Designing an antibody against a NifU C-terminal domain

The target was a NifU C-terminal domain-containing protein from Bacteroidota, from a family involved in iron-sulfur cluster assembly.

Target sequence: MMNKQDIISKVEIGLNKVRPFLQSDGGDVRIVDLSEDGVLKLEFLGNCSSCSMSNMTFKSGIEENVLMEAPEINSIIVTNLTAN

Starting antibody Fv: VH: EVQLVESGGGLVQPGGSLRLSCAASGFDILKFNIHWVRQAPGKGLEWVASINAYLGSTSYADSVKGRFTISADTSKNTAYLQMNSLRAEDTAVYYCARELFRVFDYWGQGTLVTVSS VL: DIQMTQSPSSLSASVGDRVTITCRASQSISNYLAWYQQKPGKAPKLLIYSASYLQSGVPSRFSGSRSGTDFTLTISSLQPEDFATYYCQQGESLPFTFGQGTKVEIK

Modelled complex:
């Protein structure tokens, strides 16, 4: 049985570790949804000037920090990247 | 646990060549930029080169352009620095480092390259 | 290239002293400033990222601040294990550049 609020709280702890990097670049991130099967949806906000870097390294940095705090997450989808 | 281990340093004559290796463990080098940073004996830190293995893009300091080549073999989770036309001023400890959002969160122990007659 | 001017080049202080090291960037680097500690024979270790945020596992006596293009690393109460050389690094643009270093010696 998944405790959605406990998992979301842990996800926020992980996201807060990377938010200084995002905010320095004019961006931010929010949780859109957490499904019953452990799929976390995130949405990137704002204009990301570091998006001239690969989406892979940006995504990987976020994922590493989230999964460290919330290992219950099975997969992460990041949507609405401004560097699309 | 993230680790980076450099190897391939040694003594070489001016004009010679060496290839350094940076073996990564605990993360996939396809997912993070890898850099080489060097430190001459008793001196400060100097950025040398970087690779984004996912895009295949590379960058070099002006002091090494045309002489050094950074590359990656993602199947071995290893980055390389091919150093050609070595000069005395290339003498340094060479570190590989992982970039997380424009800072170096993990460094290897370094490998010493000595260029001397 | 962005030049990082770090001062002082060296300092001596007693255990318990407050130590301040500064870096000035030659142009705006936003908050893309890191501080590293390097002990003899060892690789640099990340202390501070984004100018003022403490890396995990770093003692809380370390702090960083920014005023425009001027950046400061502070050690609030110097400990014997803080004997090291400290470097700032700008991450605004390649080539990433470092200050020349500050050697901190314990009296």
């Amino acid at each position: 049985m998944m405790n959605k609020q406990d998992i979301i709280s842990k996800v926020e702890i992980g996201l807060n570790k990377v938010r200084p990097f995002l905010q320095s670049d004019g961006g931010d991130v929010r949780i859109v949804d957490l499904s019953e099967d452990g799929v976390l949806k995130l949405e990137f906000l704002g204009n990301c000037s570091s998006c001239s870097m690969s989406n892979m390294t940006f995504k990987s940095g976020i994922e590493e920090n989230v999964l460290m705090e919330a290992p219950e997450i099975n997969s992460i989808i990041v949507t609405n990247l401004t560097a699309n | 646990e993230v680790q980076l281990v450099e190897s391939g340093g040694g003594l070489v004559q001016p004009g010679g060549s060496l290839r350094l290796s940076c073996a990564a463990s605990g993360f996939d080098i396809l997912k993070f930029n890898i850099h080489w940073v060097r430190q001459a004996p008793g001196k400060g830190l100097e950025w040398v080169a970087s690779i984004n293995a996912y895009l295949g893009s590379t960058s070099y300091a002006d002091s090494v352009k045309g002489r050094f080549t950074i590359s990656a073999d993602t199947s071995k989770n290893t980055a390389y620095l091919q150093m050609n036309s070595l000069r005395a001023e290339d003498t340094a400890v060479y570190y590989c480092a992982r970039e997380l959002f424009r800072v170096f969160d993990y460094w290897g122990q370094g490998t010493l390259v000595t260029v001397s007659s | 290239d962005i030049q990082m001017t770090q001062s002082p080049s060296s300092l001596s202080a007693s255990v318990g002293d407050r130590v301040t090291i500064t870096c000035r960037a030659s142009q705006s680097i936003s908050n893309y400033l890191a501080w590293y500690q390097q002990k003899p024979g060892k690789a640099p270790k990340l202390l501070i990222y984004s100018a003022s945020y403490l890396q995990s596992g770093v003692p809380s006596r370390f702090s960083g601040s920014r005023s425009g293009t001027d950046f400061t690393l502070t050690i609030s109460s110097l400990q014997p294990e803080d004997f090291a050389t400290y470097y700032c690094q700008q991450g605004e643009s390649l080539p990433f550049t470092f200050g020349q270093g500050t050697k901190v010696e314990i009296k």

The site spanned two helical stretches of the target, Lys17 to Asp25 and Met56 to Asn65, plus a loop at Ser52 to Ser54. Numbering is sequential along each chain, not an antibody scheme. All structures and binding effects here were computed, and none was measured. Each candidate was built on and compared with the reference, the best design up to that point.

Candidate 1 changed heavy-chain Phe101 to Lys and light-chain Tyr49 to Ile, and was predicted to bind much more weakly. Phe101, in CDR-H3, had nestled against target Val18, Phe21, Phe58 and Gly61. Framework Tyr49 had touched target Phe21 and hydrogen-bonded to the Lys17 backbone. No reliable complex emerged. A charge in a greasy pocket and a lost hydrogen bond were both plausible causes.

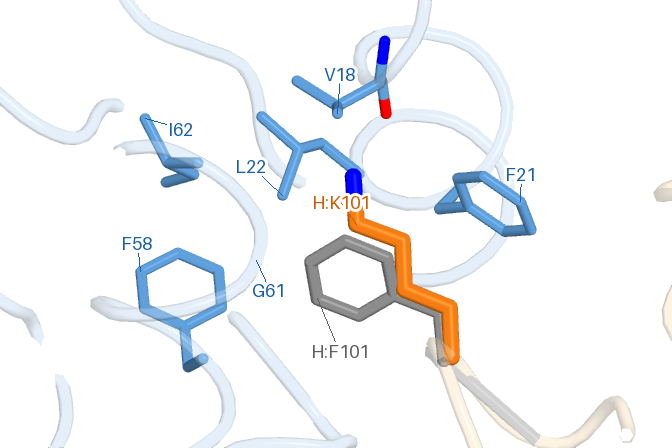
Heavy-chain Phe101 to Lys, overlaid on the earlier design's pose near target Val18, Phe21 and Phe58, with the old side chain gray, the new one orange and target residues blue. In every panel, a dashed line is a polar contact in that particular model; the text counts only contacts that most of the models share.

Candidate 2, with heavy-chain Lys31 to His and Leu100 to Trp, was expected to be a far weaker binder. Lys31 of CDR-H1 had rested on target Met56 and Ser60, while Leu100 of CDR-H3 had grazed Phe21, Gly61 and Asn65. The new binding position was uncertain. Tryptophan may have been too bulky, though the histidine could also have been responsible.

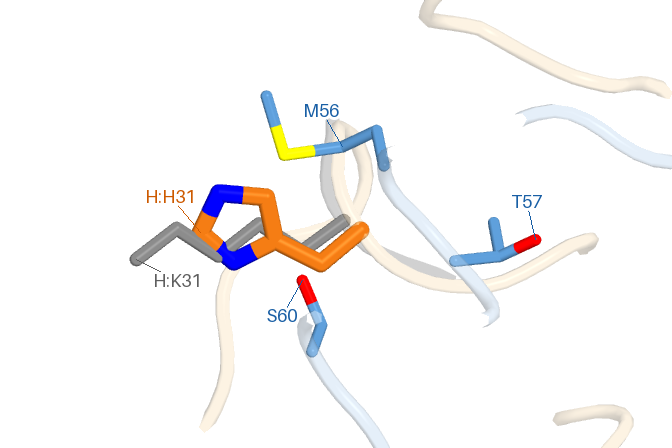
Heavy-chain Lys31 to His, overlaid on the earlier pose beside target Met56, Thr57 and Ser60.

Candidate 3 paired heavy-chain Arg98 to Trp with light-chain Tyr32 to Glu, and predicted binding fell sharply. Arg98 in CDR-H3 had formed a salt bridge with target Glu64, and Tyr32 in CDR-L1 had hydrogen-bonded to target Asp25 while lying against Ser24. The complex could not be modelled dependably. Both acids lost their partners, and Asp25 probably faced a repelling charge.

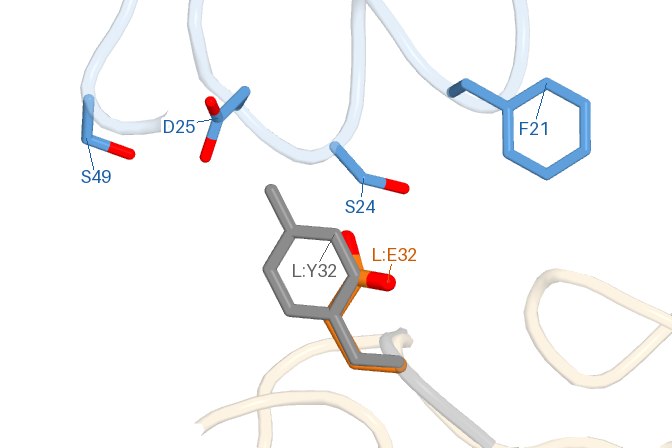
Light-chain Tyr32 to Glu, overlaid on the earlier pose near target Ser24 and Asp25.

Candidate 4 made heavy-chain Phe101 to Leu and Arg102 to Glu, and was predicted to bind far more weakly. Its placement was unresolved. Leucine kept position 101 hydrophobic but may have filled the pocket less well than a flat ring. Neighboring Arg102 had only brushed target Asp25 and Ser50, and the two effects could not be separated.

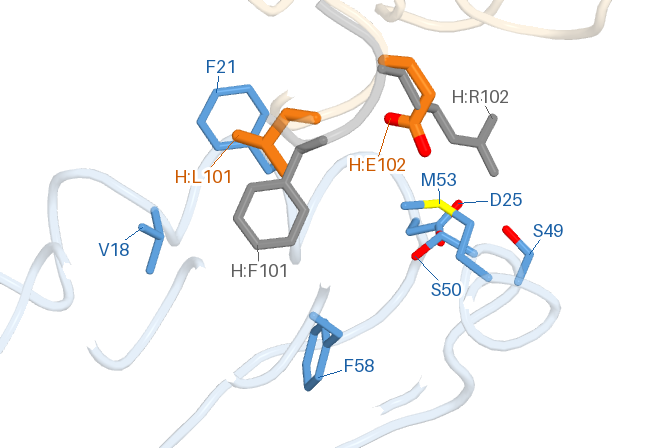
Heavy-chain Phe101 to Leu and Arg102 to Glu, overlaid on the earlier pose near target Phe21, Asp25 and Phe58.

Candidate 5 carried one edit, light-chain Tyr32 to Phe, and was expected to be a weaker binder. Phenylalanine kept the ring but lacked the hydroxyl that could hydrogen-bond to target Asp25. Although no trustworthy pose was available, the result suggested that this position needed a polar partner for the acid.

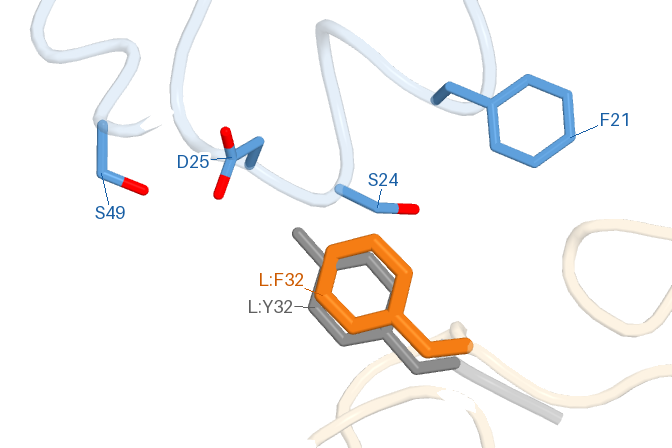
Light-chain Tyr32 to Phe, near target Phe21, Ser24 and Asp25.

Candidate 6 changed heavy-chain Asn52 to Thr, leaving predicted binding about the same. This CDR-H2 asparagine had just reached target Thr57, and threonine made no lasting contact. Nearby, heavy-chain Tyr54 gained a hydrogen bond to target Asn55, without a net benefit. The edit was not kept.

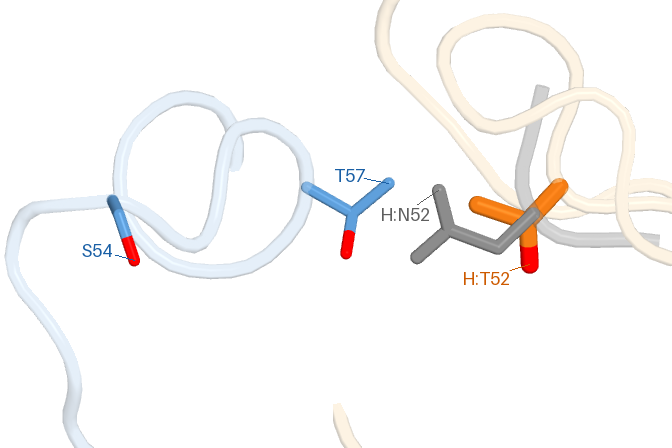
Heavy-chain Asn52 to Thr, beside target Ser54 and Thr57.

Candidate 7 combined light-chain Tyr32 to Lys and Phe96 to Trp, and was predicted to bind more tightly. Lysine still lay against target Ser24 and replaced the hydrogen bond to Asp25 with a salt bridge. Position 96, in CDR-L3, had no stable target contact before or after, while heavy-chain Val103 newly packed against target Phe21. The charge pair was the likelier explanation, though tryptophan could have helped indirectly. This became the reference.

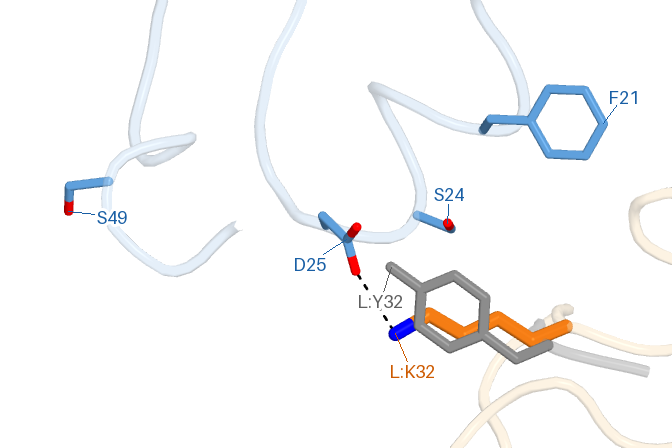
Light-chain Tyr32 to Lys, with target Ser24 and Asp25.

Candidate 8, heavy-chain Asn52 to His with Arg102 to Leu, was expected to be a much weaker binder. In the new reference, Asn52 skimmed target Ser54 and Thr57, and Arg102 formed a salt bridge with Asp25. Leucine could not keep that bridge, and histidine might have crowded the loop. With no credible pose, the cause stayed open.

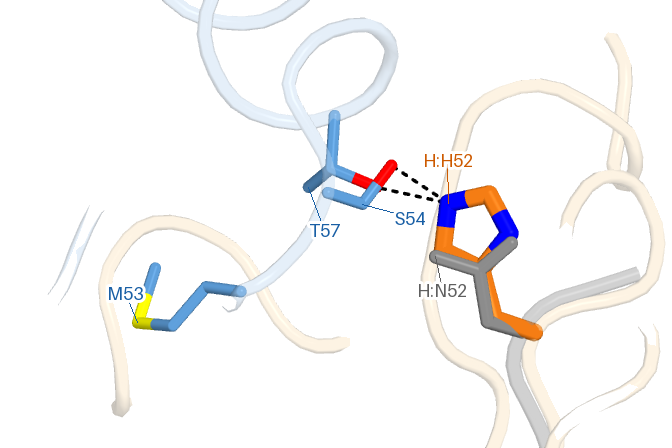
Heavy-chain Asn52 to His, near target Met53, Ser54 and Thr57.

Candidate 9 changed heavy-chain Tyr54 to Asp, and predicted binding hardly moved. Both the large ring and the small acid lay against target Met56, so this CDR-H2 contact apparently did not depend on an aromatic side chain. The reference kept its tyrosine.

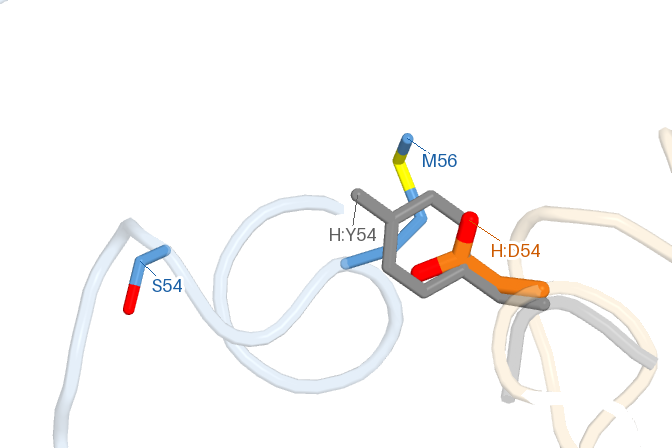
Heavy-chain Tyr54 to Asp, beside target Ser54 and Met56.

Candidate 10 introduced heavy-chain Phe101 to Met and Val103 to Trp, and was predicted to bind much more weakly. Phe101's pocket by then included target Met53, and Val103 sat against target Phe21. The variant had no well-defined placement. Flexible methionine may have been a poor substitute for the ring, or tryptophan too large for valine's space.

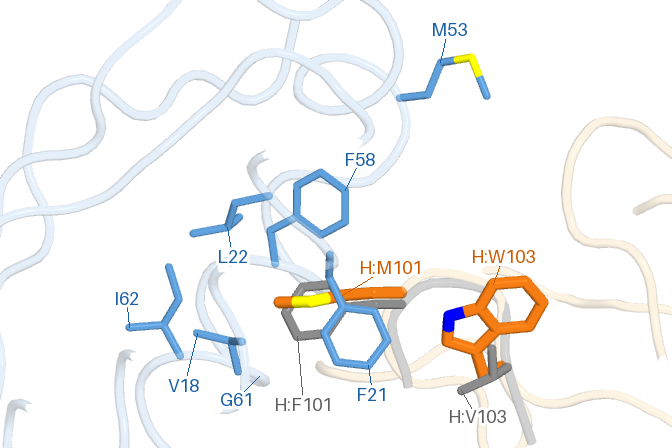
Heavy-chain Phe101 to Met and Val103 to Trp, near target Phe21, Met53 and Phe58.

Candidate 11, heavy-chain Glu99 to Gln, was expected to be a stronger binder. Neither side chain at this CDR-H3 position held a target contact. Elsewhere, heavy-chain Lys31 gained a backbone hydrogen bond to target Ser60, and light-chain Tyr49 gained packing against target Pro20. Removing a negative charge may have settled the loop or eased the approach to the target's acids. The edit was carried forward.

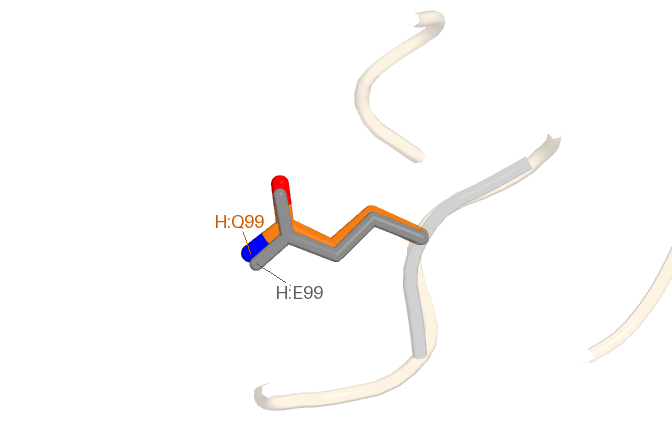
Heavy-chain Glu99 to Gln, with no target residue near enough to be drawn.

Candidate 12 changed light-chain Tyr49 to Val and Ser50 to Asn, and was expected to be a far weaker binder. Tyr49 had covered target Pro20 and Phe21 and bonded to the Lys17 backbone, whereas Ser50 of CDR-L2 lightly touched Pro20, Phe21 and Ser24. No dependable complex was found. Valine, like isoleucine earlier, lacked tyrosine's reach and hydroxyl, but neither was tested alone.

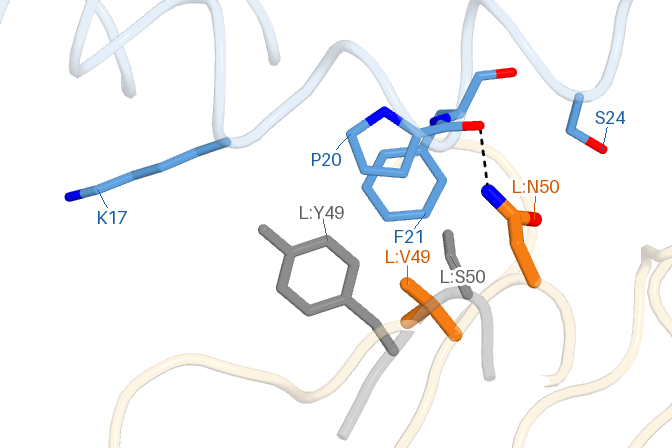
Light-chain Tyr49 to Val and Ser50 to Asn, near target Lys17, Pro20 and Phe21.

Candidate 13 returned light-chain Lys32 to Tyr and was predicted to bind far more weakly. The salt bridge to target Asp25 was no longer possible, and the pose became uncertain. Because light-chain Trp96 stayed, this isolated the lysine's value in this reference, probably as a positive charge facing the acid.

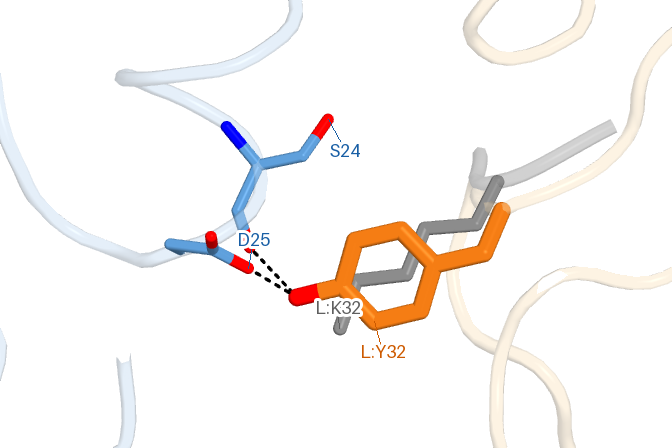
Light-chain Lys32 to Tyr, with target Ser24 and Asp25.

Candidate 14 made heavy-chain Leu55 to Glu and Asp105 to Asn, and was predicted to bind more tightly. Asp105 of CDR-H3 had sat close to target Glu64, acid against acid, and neutral asparagine touched it lightly. In CDR-H2, Glu55 just reached target Ser54, where leucine had made no steady contact. Relieved repulsion was a reasonable explanation, though the edits were not separated. Both entered the reference.

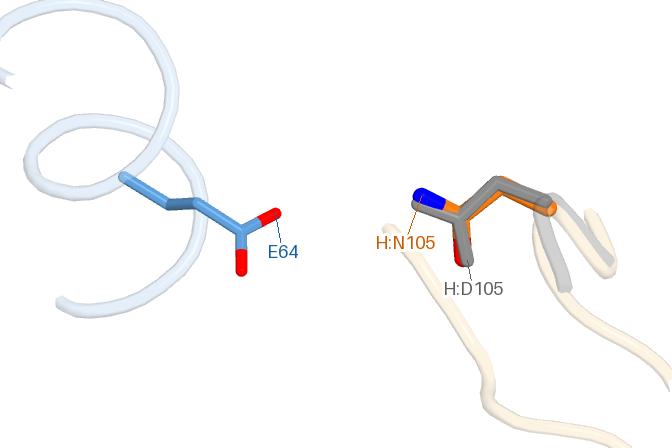
Heavy-chain Asp105 to Asn, beside target Glu64.

Candidate 15, with heavy-chain Arg98 to Glu and light-chain Ser56 to Leu, was expected to be a much weaker binder. The salt bridge with target Glu64 gave way to two neighboring negative charges. In CDR-L2, Leu56 kept serine's glancing contact with target Lys17 and added one with Met68. The charge reversal was the more likely cause.

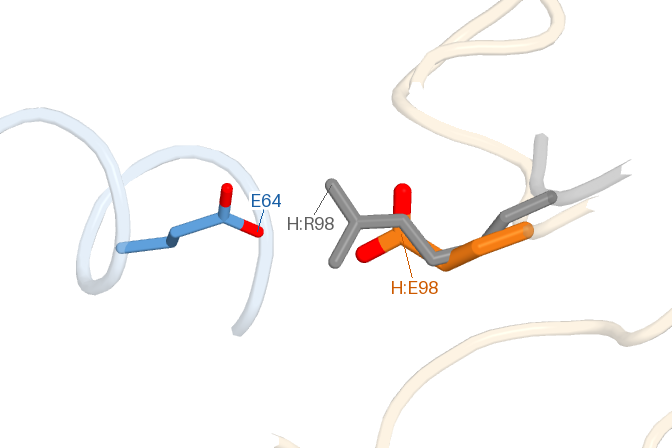
Heavy-chain Arg98 to Glu, beside target Glu64.

Candidate 16 tested heavy-chain Arg102 to Glu alone, and predicted binding was essentially unchanged. The salt bridge with target Asp25 disappeared, and glutamate packed against target Phe21 instead. That bridge therefore seemed dispensable here, perhaps because light-chain Lys32 also served Asp25. The result pointed toward Leu101 as candidate 4's problem, although the backgrounds differed. Arginine stayed.

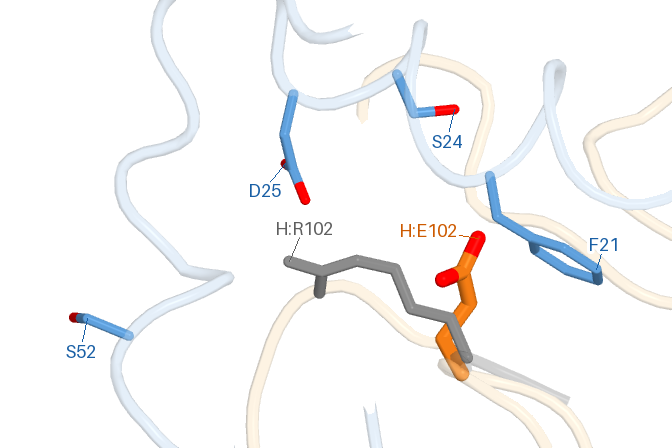
Heavy-chain Arg102 to Glu, near target Phe21 and Asp25.

Candidate 17 changed heavy-chain Phe32 to Leu and Glu55 to Ile, and was predicted to bind more weakly. The CDR-H1 ring had spanned target Ser60 and Glu64, while leucine reached only Ser60. Isoleucine also gave up the light touch on target Ser54. Either loss could have mattered.

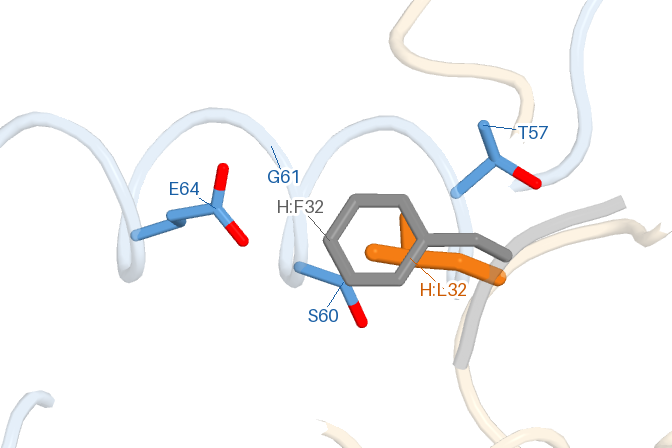
Heavy-chain Phe32 to Leu, near target Ser60, Gly61 and Glu64.

Candidate 18, heavy-chain Asn52 to Gln, was expected to bind about as well as the reference. Asparagine's hydrogen bond to target Ser54 gave way to a faint contact with Asn55. Light-chain Ser50 gained packing on target Pro20, while heavy-chain Leu100 lost its packing on target Gly61. These shifts may have cancelled out, and the edit was not kept.

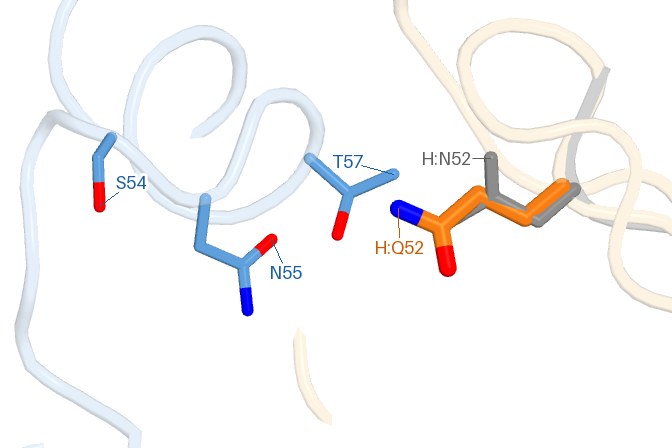
Heavy-chain Asn52 to Gln, near target Ser54, Asn55 and Thr57.

The best design overall was candidate 14, predicted to bind far more tightly than the start, with a confidently modelled interface. It carried light-chain Tyr32 to Lys and Phe96 to Trp, plus heavy-chain Leu55 to Glu, Glu99 to Gln and Asp105 to Asn.

Final sequences: VH: EVQLVESGGGLVQPGGSLRLSCAASGFDILKFNIHWVRQAPGKGLEWVASINAYEGSTSYADSVKGRFTISADTSKNTAYLQMNSLRAEDTAVYYCARQLFRVFNYWGQGTLVTVSS VL: DIQMTQSPSSLSASVGDRVTITCRASQSISNKLAWYQQKPGKAPKLLIYSASYLQSGVPSRFSGSRSGTDFTLTISSLQPEDFATYYCQQGESLPWTFGQGTKVEIK

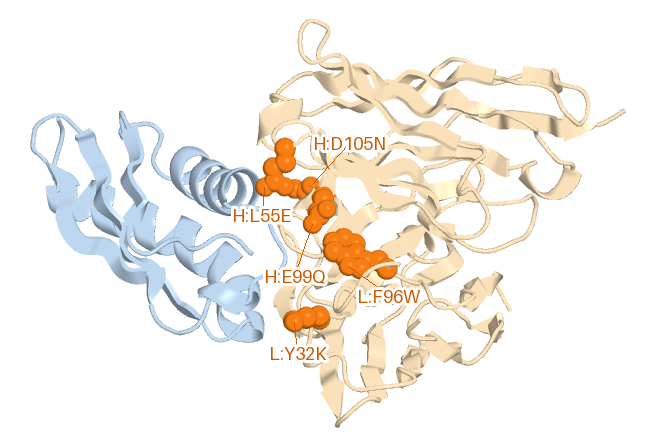
The whole final complex, with the target pale blue, the binder pale orange and side chains that differ from the start as orange spheres.

The predictions favored an aromatic core. Heavy-chain Phe101 filled the pocket of target Val18, Phe21, Met53, Phe58 and Gly61, flanked by heavy-chain Leu100 and Val103. Light-chain Tyr49 and Tyr53 covered target Pro20, with Tyr49 also bonding to the Lys17 backbone, and heavy-chain Lys31 and Phe32 lay against target Ser60. Replacing Phe101 or Tyr49, or enlarging positions 100 or 103, always accompanied large predicted losses, though only in paired edits.

Around that core, the predictions favored positive partners for the target's acids: light-chain Lys32 for Asp25 and heavy-chain Arg98 for Glu64. They also favored neutral amides at heavy-chain 99 and, less certainly, 105. Heavy-chain 52, 54 and 102 tolerated the single edits tried. The main things to avoid were an acid close to target Glu64, a light-chain 32 unable to pair with target Asp25, and the loss of the central rings.